Designing a minibinder against a TetR-type helix-turn-helix protein

The binder covers a compact surface on its target, an HTH tetR-type domain-containing protein from Actinomycetes. The patch consists mostly of a short helical stretch and the loop after it, where a glycine, a proline and a tyrosine lie among small polar side chains. Everything said here about structures and binding outcomes comes from computational prediction, not from measurement.

Target sequence: MPRPKRPLITRDAIMRTALRLVDEHGPAALSTNRIAAELGVKGPSLYNHVSGRGEIIDGLRELLTADMDLDAAGLRPWTAACDRMARSYRASFAAHPRVVPLLISQPIQSPLVLAAYERVFAVLREAGWPEDDLMPMVRAMEYLAIGSVLDLATGTPEETERAFDIGLSAFIAGLERQLAERPG

Starting binder, 71 residues: SILDRIYEAFGMTEEQLKKKYHVDPDPNFSDEERELAEGAYYLNKLEEDGDLSPEQRRAIRELKAEIERRR

Modelled complex:
């Protein structure tokens, strides 16, 4: 087996270093120079593993997605799956509120993250929702979660969580009514 | 340059490589840093993408070694 000729830097190490830097110093701290310095290498060395800032932000979303309870997509009825997954999504993002502005700044391209969406889509599709509604429904729940996390800058954790709880519960109940009233 | 050697060894233009392997160097890199970063990324992607001639494998090894020397 070939021996490594450089420090053992992995994509995972880059992403976890980036997460820590943003948690500790805010989104403006995300730079290849700072990540490289934390890892004891020069900026260009990161490009053995990543294509740049965009991939690093994708990796942060992957880390937050991996902390979610994705197995909740197996719960039934579909309203229970949505409830648990939305709460799990919020909890993961609330643990890293300073990462959120970075994540909303670019489209999702990670296959791992897209696969997580497909798990939710499968639940909604099974419940009878039309294909064109799947992403908008998920986005609406994400907006509630993201908004509640961003509100931590001015509200207490208890107030933001309560507001999310009220909004999510009303939204899911409204969706349940809409589905029951659909023709066909 | 590193990039010119990659273009020659793989028969690809800069435009072709950028189109195939989208890389986003830090805008604050010097010209030297950009060359090393892009070179490192392209060499790894070309190696991952497969079926290389013996000449291309040797070119990858030599150019990776040169990148390491220039850091």
């Amino acid at each position: 087996m070939p021996r490594p000729k450089r420090p053992l830097i992995t994509r995972d190490a880059i992403m976890r270093t980036a997460l820590r830097l943003v948690d500790e110093h805010g989104p403006a701290a995300l730079s290849t120079n700072r990540i490289a310095a934390e890892l004891g290498v020069k900026g260009p060395s990161l490009y053995n593993h990543v294509s740049g800032r965009g991939e690093i932000i994708d990796g942060l979303r992957e880390l937050l997605t991996a902390d979610m309870d994705l197995d909740a997509a197996g719960l039934r009825p579909w309203t229970a799956a949505c409830d648990r997954m939305a709460r799990s999504y919020r909890a993961s993002f609330a643990a890293h509120p300073r990462v959120v502005p970075l994540l909303i700044s670019q489209p999702i391209q990670s296959p791992l993250v897209l696969a997580a969406y497909e798990r939710v889509f499968a639940v909604l599709r099974e419940a009878g929702w039309p294909e064109d509604d799947l992403m908008p429904m998920v986005r609406a729940m994400e907006y509630l979660a993201i908004g509640s996390v961003l509100d931590l800058a001015t509200g207490t954790p208890e107030e933001t969580e309560r507001a999310f709880d009220i909004g999510l519960s009303a939204f899911i109940a409204g969706l349940e009514r809409q589905l029951a009233e659909r023709p066909g | 340059s590193i990039l010119d050697r990659i273009y020659e060894a793989f028969g690809m233009t800069e435009e072709q490589l950028k189109k195939k392997y989208h890389v986003d160097p830090d805008p604050n890199f010097s010209d030297e840093e950009r060359e090393l970063a892009e070179g490192a990324y392209y060499l790894n992607k070309l190696e991952e993408d497969g079926d290389l001639s013996p000449e291309q494998r040797r070119a990858i090894r030599e150019l990776k070694a040169e990148i390491e020397r220039r850091r």

In the starting model, a binder loop runs along this patch. Its Val23 rests against target Tyr47 and Ser51, the backbone of Asp24 hydrogen-bonds to the same pair, Asp26 bonds to target Thr32 and Tyr47, and Phe29 covers target Gly43, Pro44 and Tyr47. The binder's third helix contributes Glu33, Ala37, Tyr41 and Asn44, and its terminal Arg71 reaches target Ser45. Each round makes one change to the incumbent, the best design so far, and is judged against it.

The first round, F29Y, is predicted to impair binding severely. The binder's loop phenylalanine lies across target Gly43, Pro44 and Tyr47, whereas the tyrosine variant has no reliable placement on the target. The only addition is a hydroxyl, which suggests that the tip of the ring has either no spare room or no partner for a polar group.

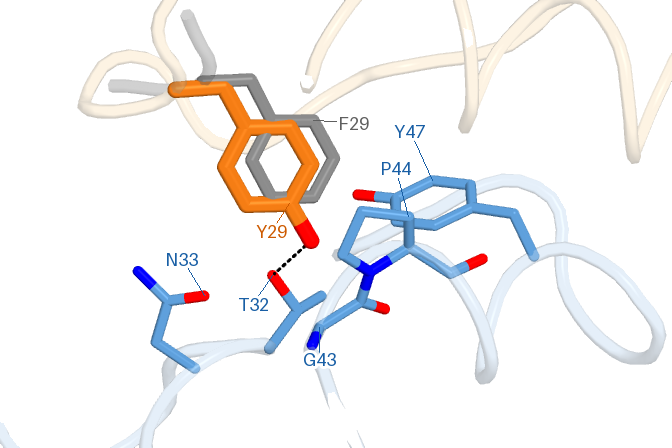
F29Y beside target Gly43, Pro44 and Tyr47, with the old side chain in gray, the new one in orange and target residues in blue. These views use one predicted model apiece and draw its polar contacts as dashes; the text follows the consensus of the predictions, so the two can differ.

F29W, at the same position, ranks far lower than the incumbent. Tryptophan keeps an aromatic face, which generally suits proline and tyrosine neighbors, but the complex is no longer modelled with confidence. Its double ring may be the wrong size or shape for the surface that phenylalanine covers.

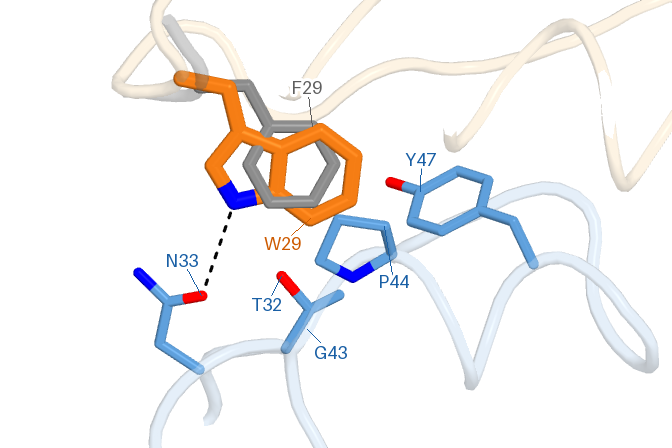
F29W with target Gly43, Pro44 and Tyr47.

Y41L, in the binder's third helix, brings a large predicted loss. The tyrosine lies against target Val50 and Ser51, and with leucine no dependable arrangement emerges. Hydrophobic character alone seems insufficient here, and the forked end of leucine may sit poorly against this target loop.

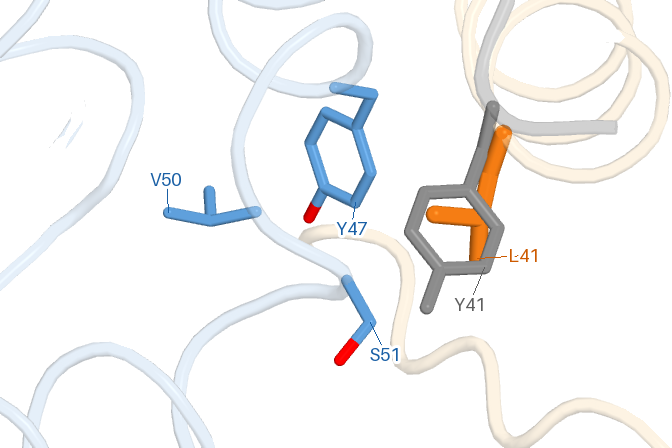
Y41L near target Tyr47, Val50 and Ser51.

One helical turn earlier, A37H is predicted to be strongly deleterious. The methyl group of binder Ala37 nestles against target Pro44 and Tyr47. The histidine variant cannot be placed confidently, plausibly because a bulky, polar ring keeps the helix from approaching as closely.

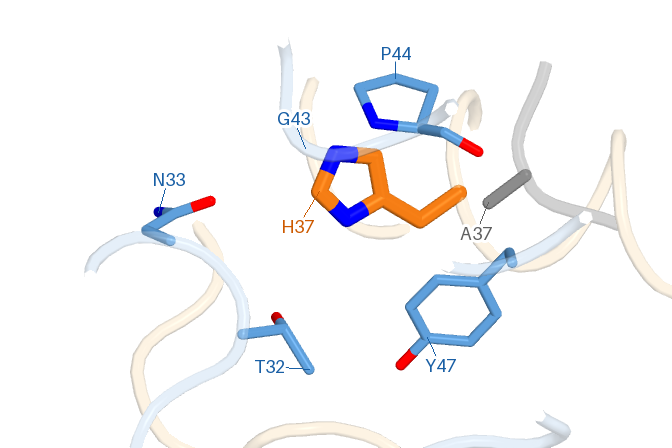
A37H among target residues including Gly43, Pro44 and Tyr47.

N44E, further along that helix, is predicted to improve binding. Binder Asn44 hydrogen-bonds to both the backbone and the side chain of target Asn48. Glutamate gives up the backbone bond, keeps a bond to the side chain and also packs against the residue. Its extra methylene may allow a more comfortable fit, although the contacts do not settle why the exchange helps. The N44E design becomes the incumbent.

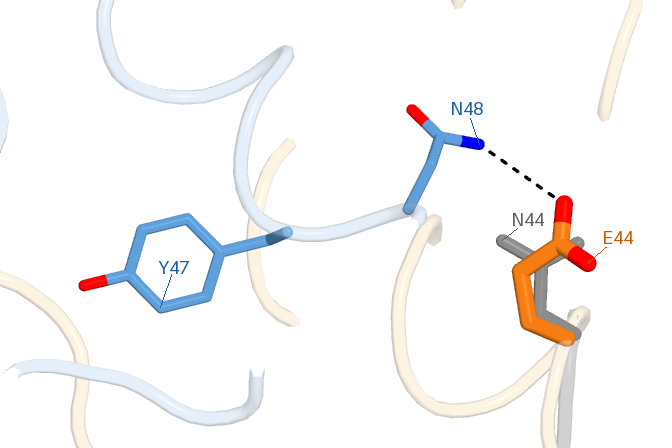
N44E with target Tyr47 and Asn48.

On this new background, A37I ranks far lower. Alanine's close fit against target Pro44 and Tyr47 gives way to an uncertain complex. Isoleucine is nonpolar, so histidine's polarity is unlikely to be the whole explanation at this position. Bulk is what the two share.

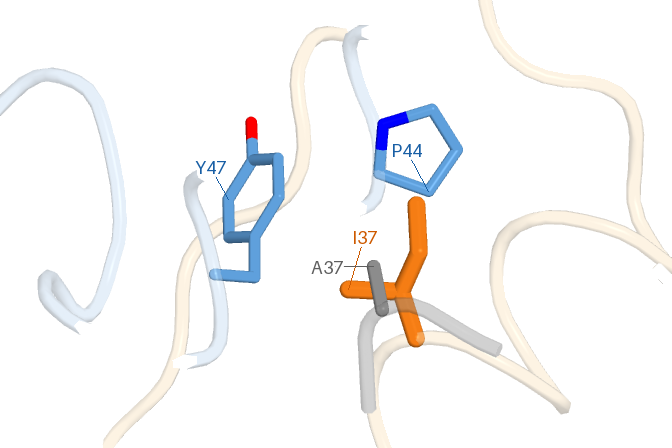
A37I facing target Pro44 and Tyr47.

With A37W, the predicted loss is again large. The biggest side chain replaces a methyl group that already touches target Pro44 and Tyr47, and no trustworthy binding mode results. There is apparently no nearby cavity for an indole ring to fill.

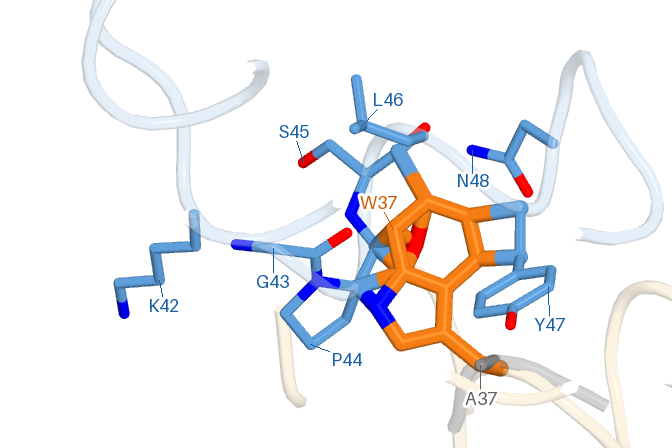
A37W alongside the target stretch from Lys42 to Asn48.

A37L is predicted to impair binding sharply as well, leaving the binder's position over target Pro44 and Tyr47 unresolved. Leucine is comfortable in helices and lacks isoleucine's branch next to the backbone, so poor helix formation is an unlikely common cause. The simplest inference from all four replacements is lack of space. An interface alanine does not always mark a hole waiting to be filled.

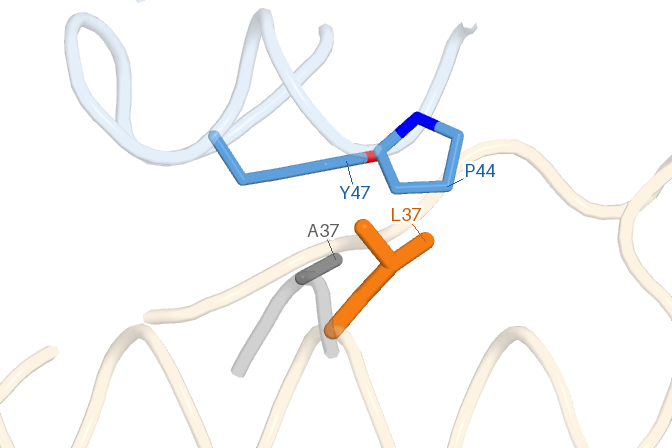
A37L next to target Pro44 and Tyr47.

At the binder's C-terminus, R71Q yields a predicted gain. In the incumbent, arginine leans on target Ser45 and hydrogen-bonds to it and to target Asn48. Glutamine concentrates on Ser45, bonding to both its backbone and its side chain, so a shorter, neutral amide may match this serine better. The gain comes despite losses elsewhere: binder Tyr41 loses its backbone bond and packing with target Tyr47, and binder Glu44 loses its bond to target Asn48. R71Q is carried forward with N44E.

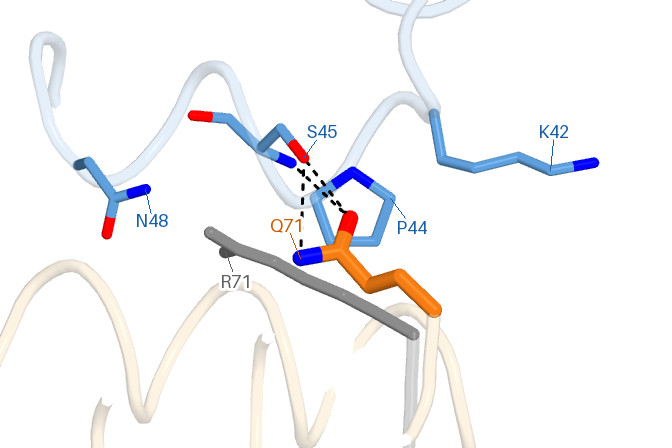
R71Q with target Lys42, Pro44, Ser45 and Asn48.

Y41T is predicted to be neutral. Where tyrosine packs against target Val50 and Ser51, threonine keeps the Ser51 contact, hydrogen-bonds to the backbone of target Tyr47 and Val50, and adds a bond between its own backbone and that of Tyr47. Binder Asp26 and Ala40 gain contact with target Asn33 and Asn48, respectively, while binder Val23 loses touch with Ser51. Polar bonds appear to compensate for the missing ring, something leucine's side chain cannot offer. The incumbent keeps Tyr41.

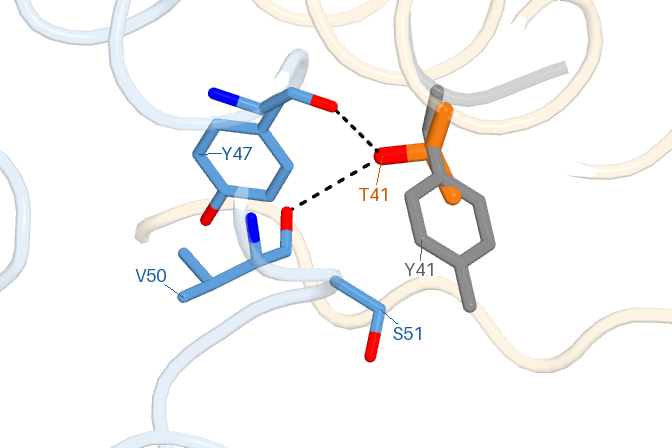
Y41T beside target Tyr47, Val50 and Ser51.

E44D ranks far below the incumbent. Binder Glu44 packs against target Asn48, but aspartate hardly reaches it, and renewed packing between binder Tyr41 and target Tyr47 does not make up the difference. Because the charge is unchanged, geometry is the likely cause: the shorter side chain may hold its carboxylate near the interface without a useful partner.

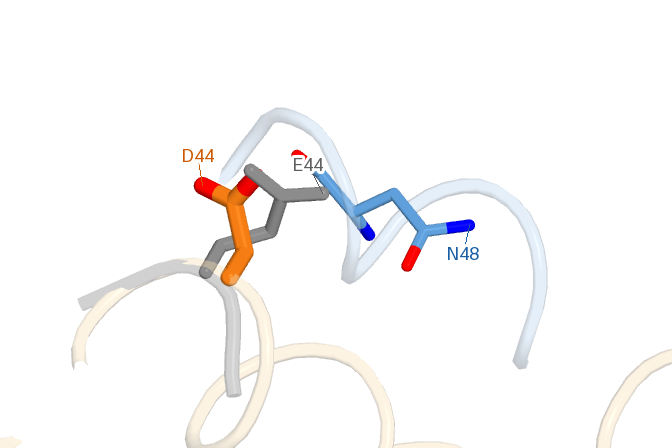
E44D and target Asn48.

Back in the binder loop, F29N is predicted to be highly deleterious. Phe29 by now touches target Asn33 as well as Gly43, Pro44 and Tyr47, and the asparagine variant finds no convincing position. A small amide presumably cannot replace that broad nonpolar face. Together with tyrosine and tryptophan, this points to a site that is selective for both size and chemistry.

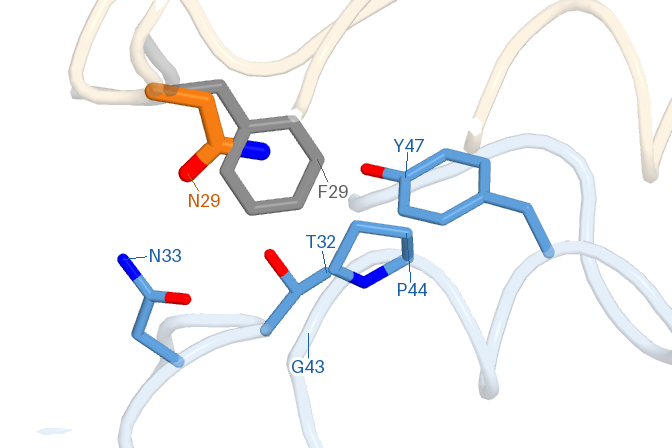
F29N laid onto the earlier design's pose, with target Asn33, Gly43, Pro44 and Tyr47.

A40N, in the third helix, leaves predicted binding about the same. Binder Ala40 touches target Tyr47. Asparagine retains that contact, adds packing against target Asn48 and hydrogen-bonds to the backbone of target Pro44, while binder Tyr41 regains contact with Tyr47. The cost of stripping water from the amide may cancel these additions, a reminder that more contacts need not mean a better design. The change is not kept.

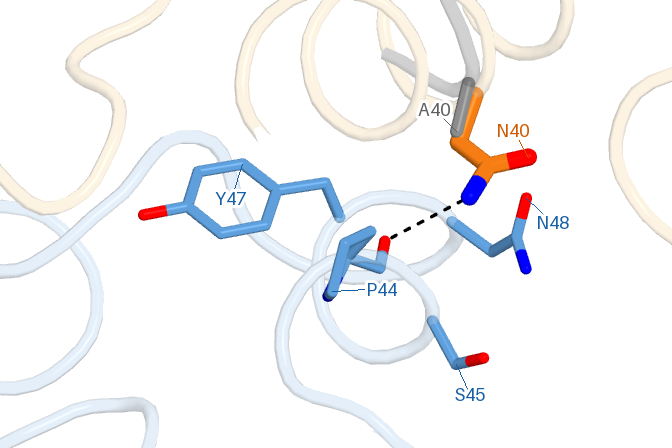
A40N with target Pro44, Ser45, Tyr47 and Asn48.

E44S is predicted to be beneficial. Glutamate at this stage only packs against target Asn48, whereas serine both touches it and hydrogen-bonds to its backbone. Binder Tyr41 also recovers its backbone bond and packing with target Tyr47. A small, neutral hydroxyl may let the helix settle closer, which implies that aspartate's difficulty is a poorly placed charge more than shortness itself. The original asparagine also bonds to this backbone, so that bond alone cannot explain the preference. Serine replaces glutamate in the incumbent.

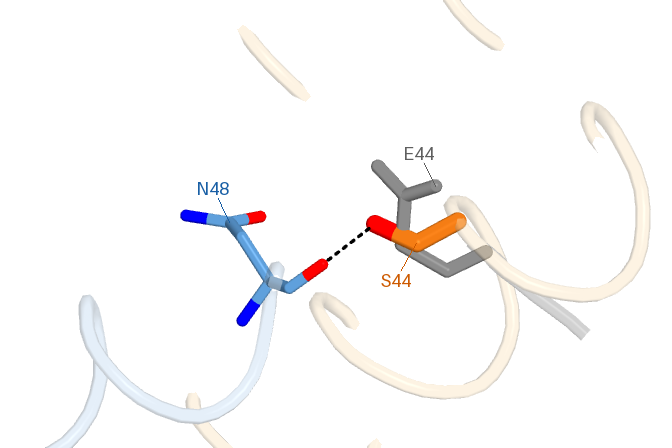
E44S beside target Asn48.

Q71H ranks lower than the incumbent. Binder Gln71 rests against target Lys42 and bonds to both the backbone and side chain of target Ser45. Histidine touches both residues and keeps the side-chain bond, but lacks the backbone bond, as arginine does. That shared absence suggests that the paired bonds give glutamine its advantage, and Gln71 stays.

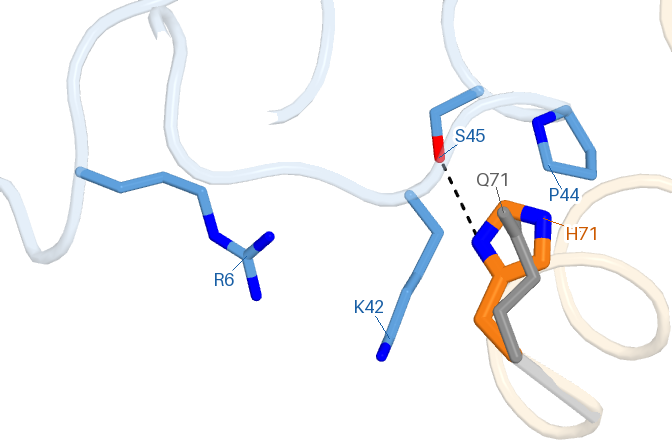
Q71H near target Arg6, Lys42, Pro44 and Ser45.

The best design overall carries N44S/R71Q relative to the start, with serine reached by way of glutamate. It ranks far higher than the starting binder, and its interface is predicted with confidence.

Final sequence: SILDRIYEAFGMTEEQLKKKYHVDPDPNFSDEERELAEGAYYLSKLEEDGDLSPEQRRAIRELKAEIERRQ

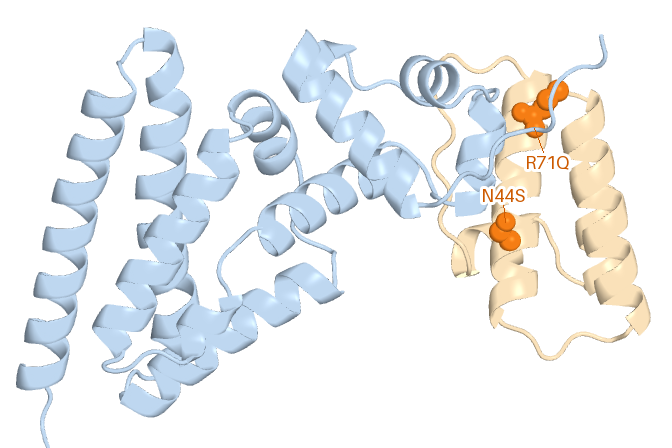
The whole final complex, with the target in pale blue, the binder in pale orange and the side chains changed by N44S/R71Q as orange spheres.

The predictions favor a binder that fits closely around target Pro44 and Tyr47, with phenylalanine at binder position 29 and alanine at 37. Binder Val23, Glu33, Leu36 and Ala40 extend this packing, Asp24 and Asp26 hydrogen-bond the loop to the target, and Glu68 forms a salt bridge with target Arg6. Of these supporting positions only 40 is tested, and it tolerates asparagine without gain. Binder position 41 accepts either a tyrosine that packs or a threonine that bonds to the target backbone.

Around this core, the predictions favor neutral polar side chains that reach the target's backbone: serine at binder position 44 for target Asn48, and glutamine at 71 for target Ser45. They argue against added bulk at 37, larger or more polar replacements for Phe29, leucine at 41 and aspartate at 44, and less strongly against arginine or histidine at 71.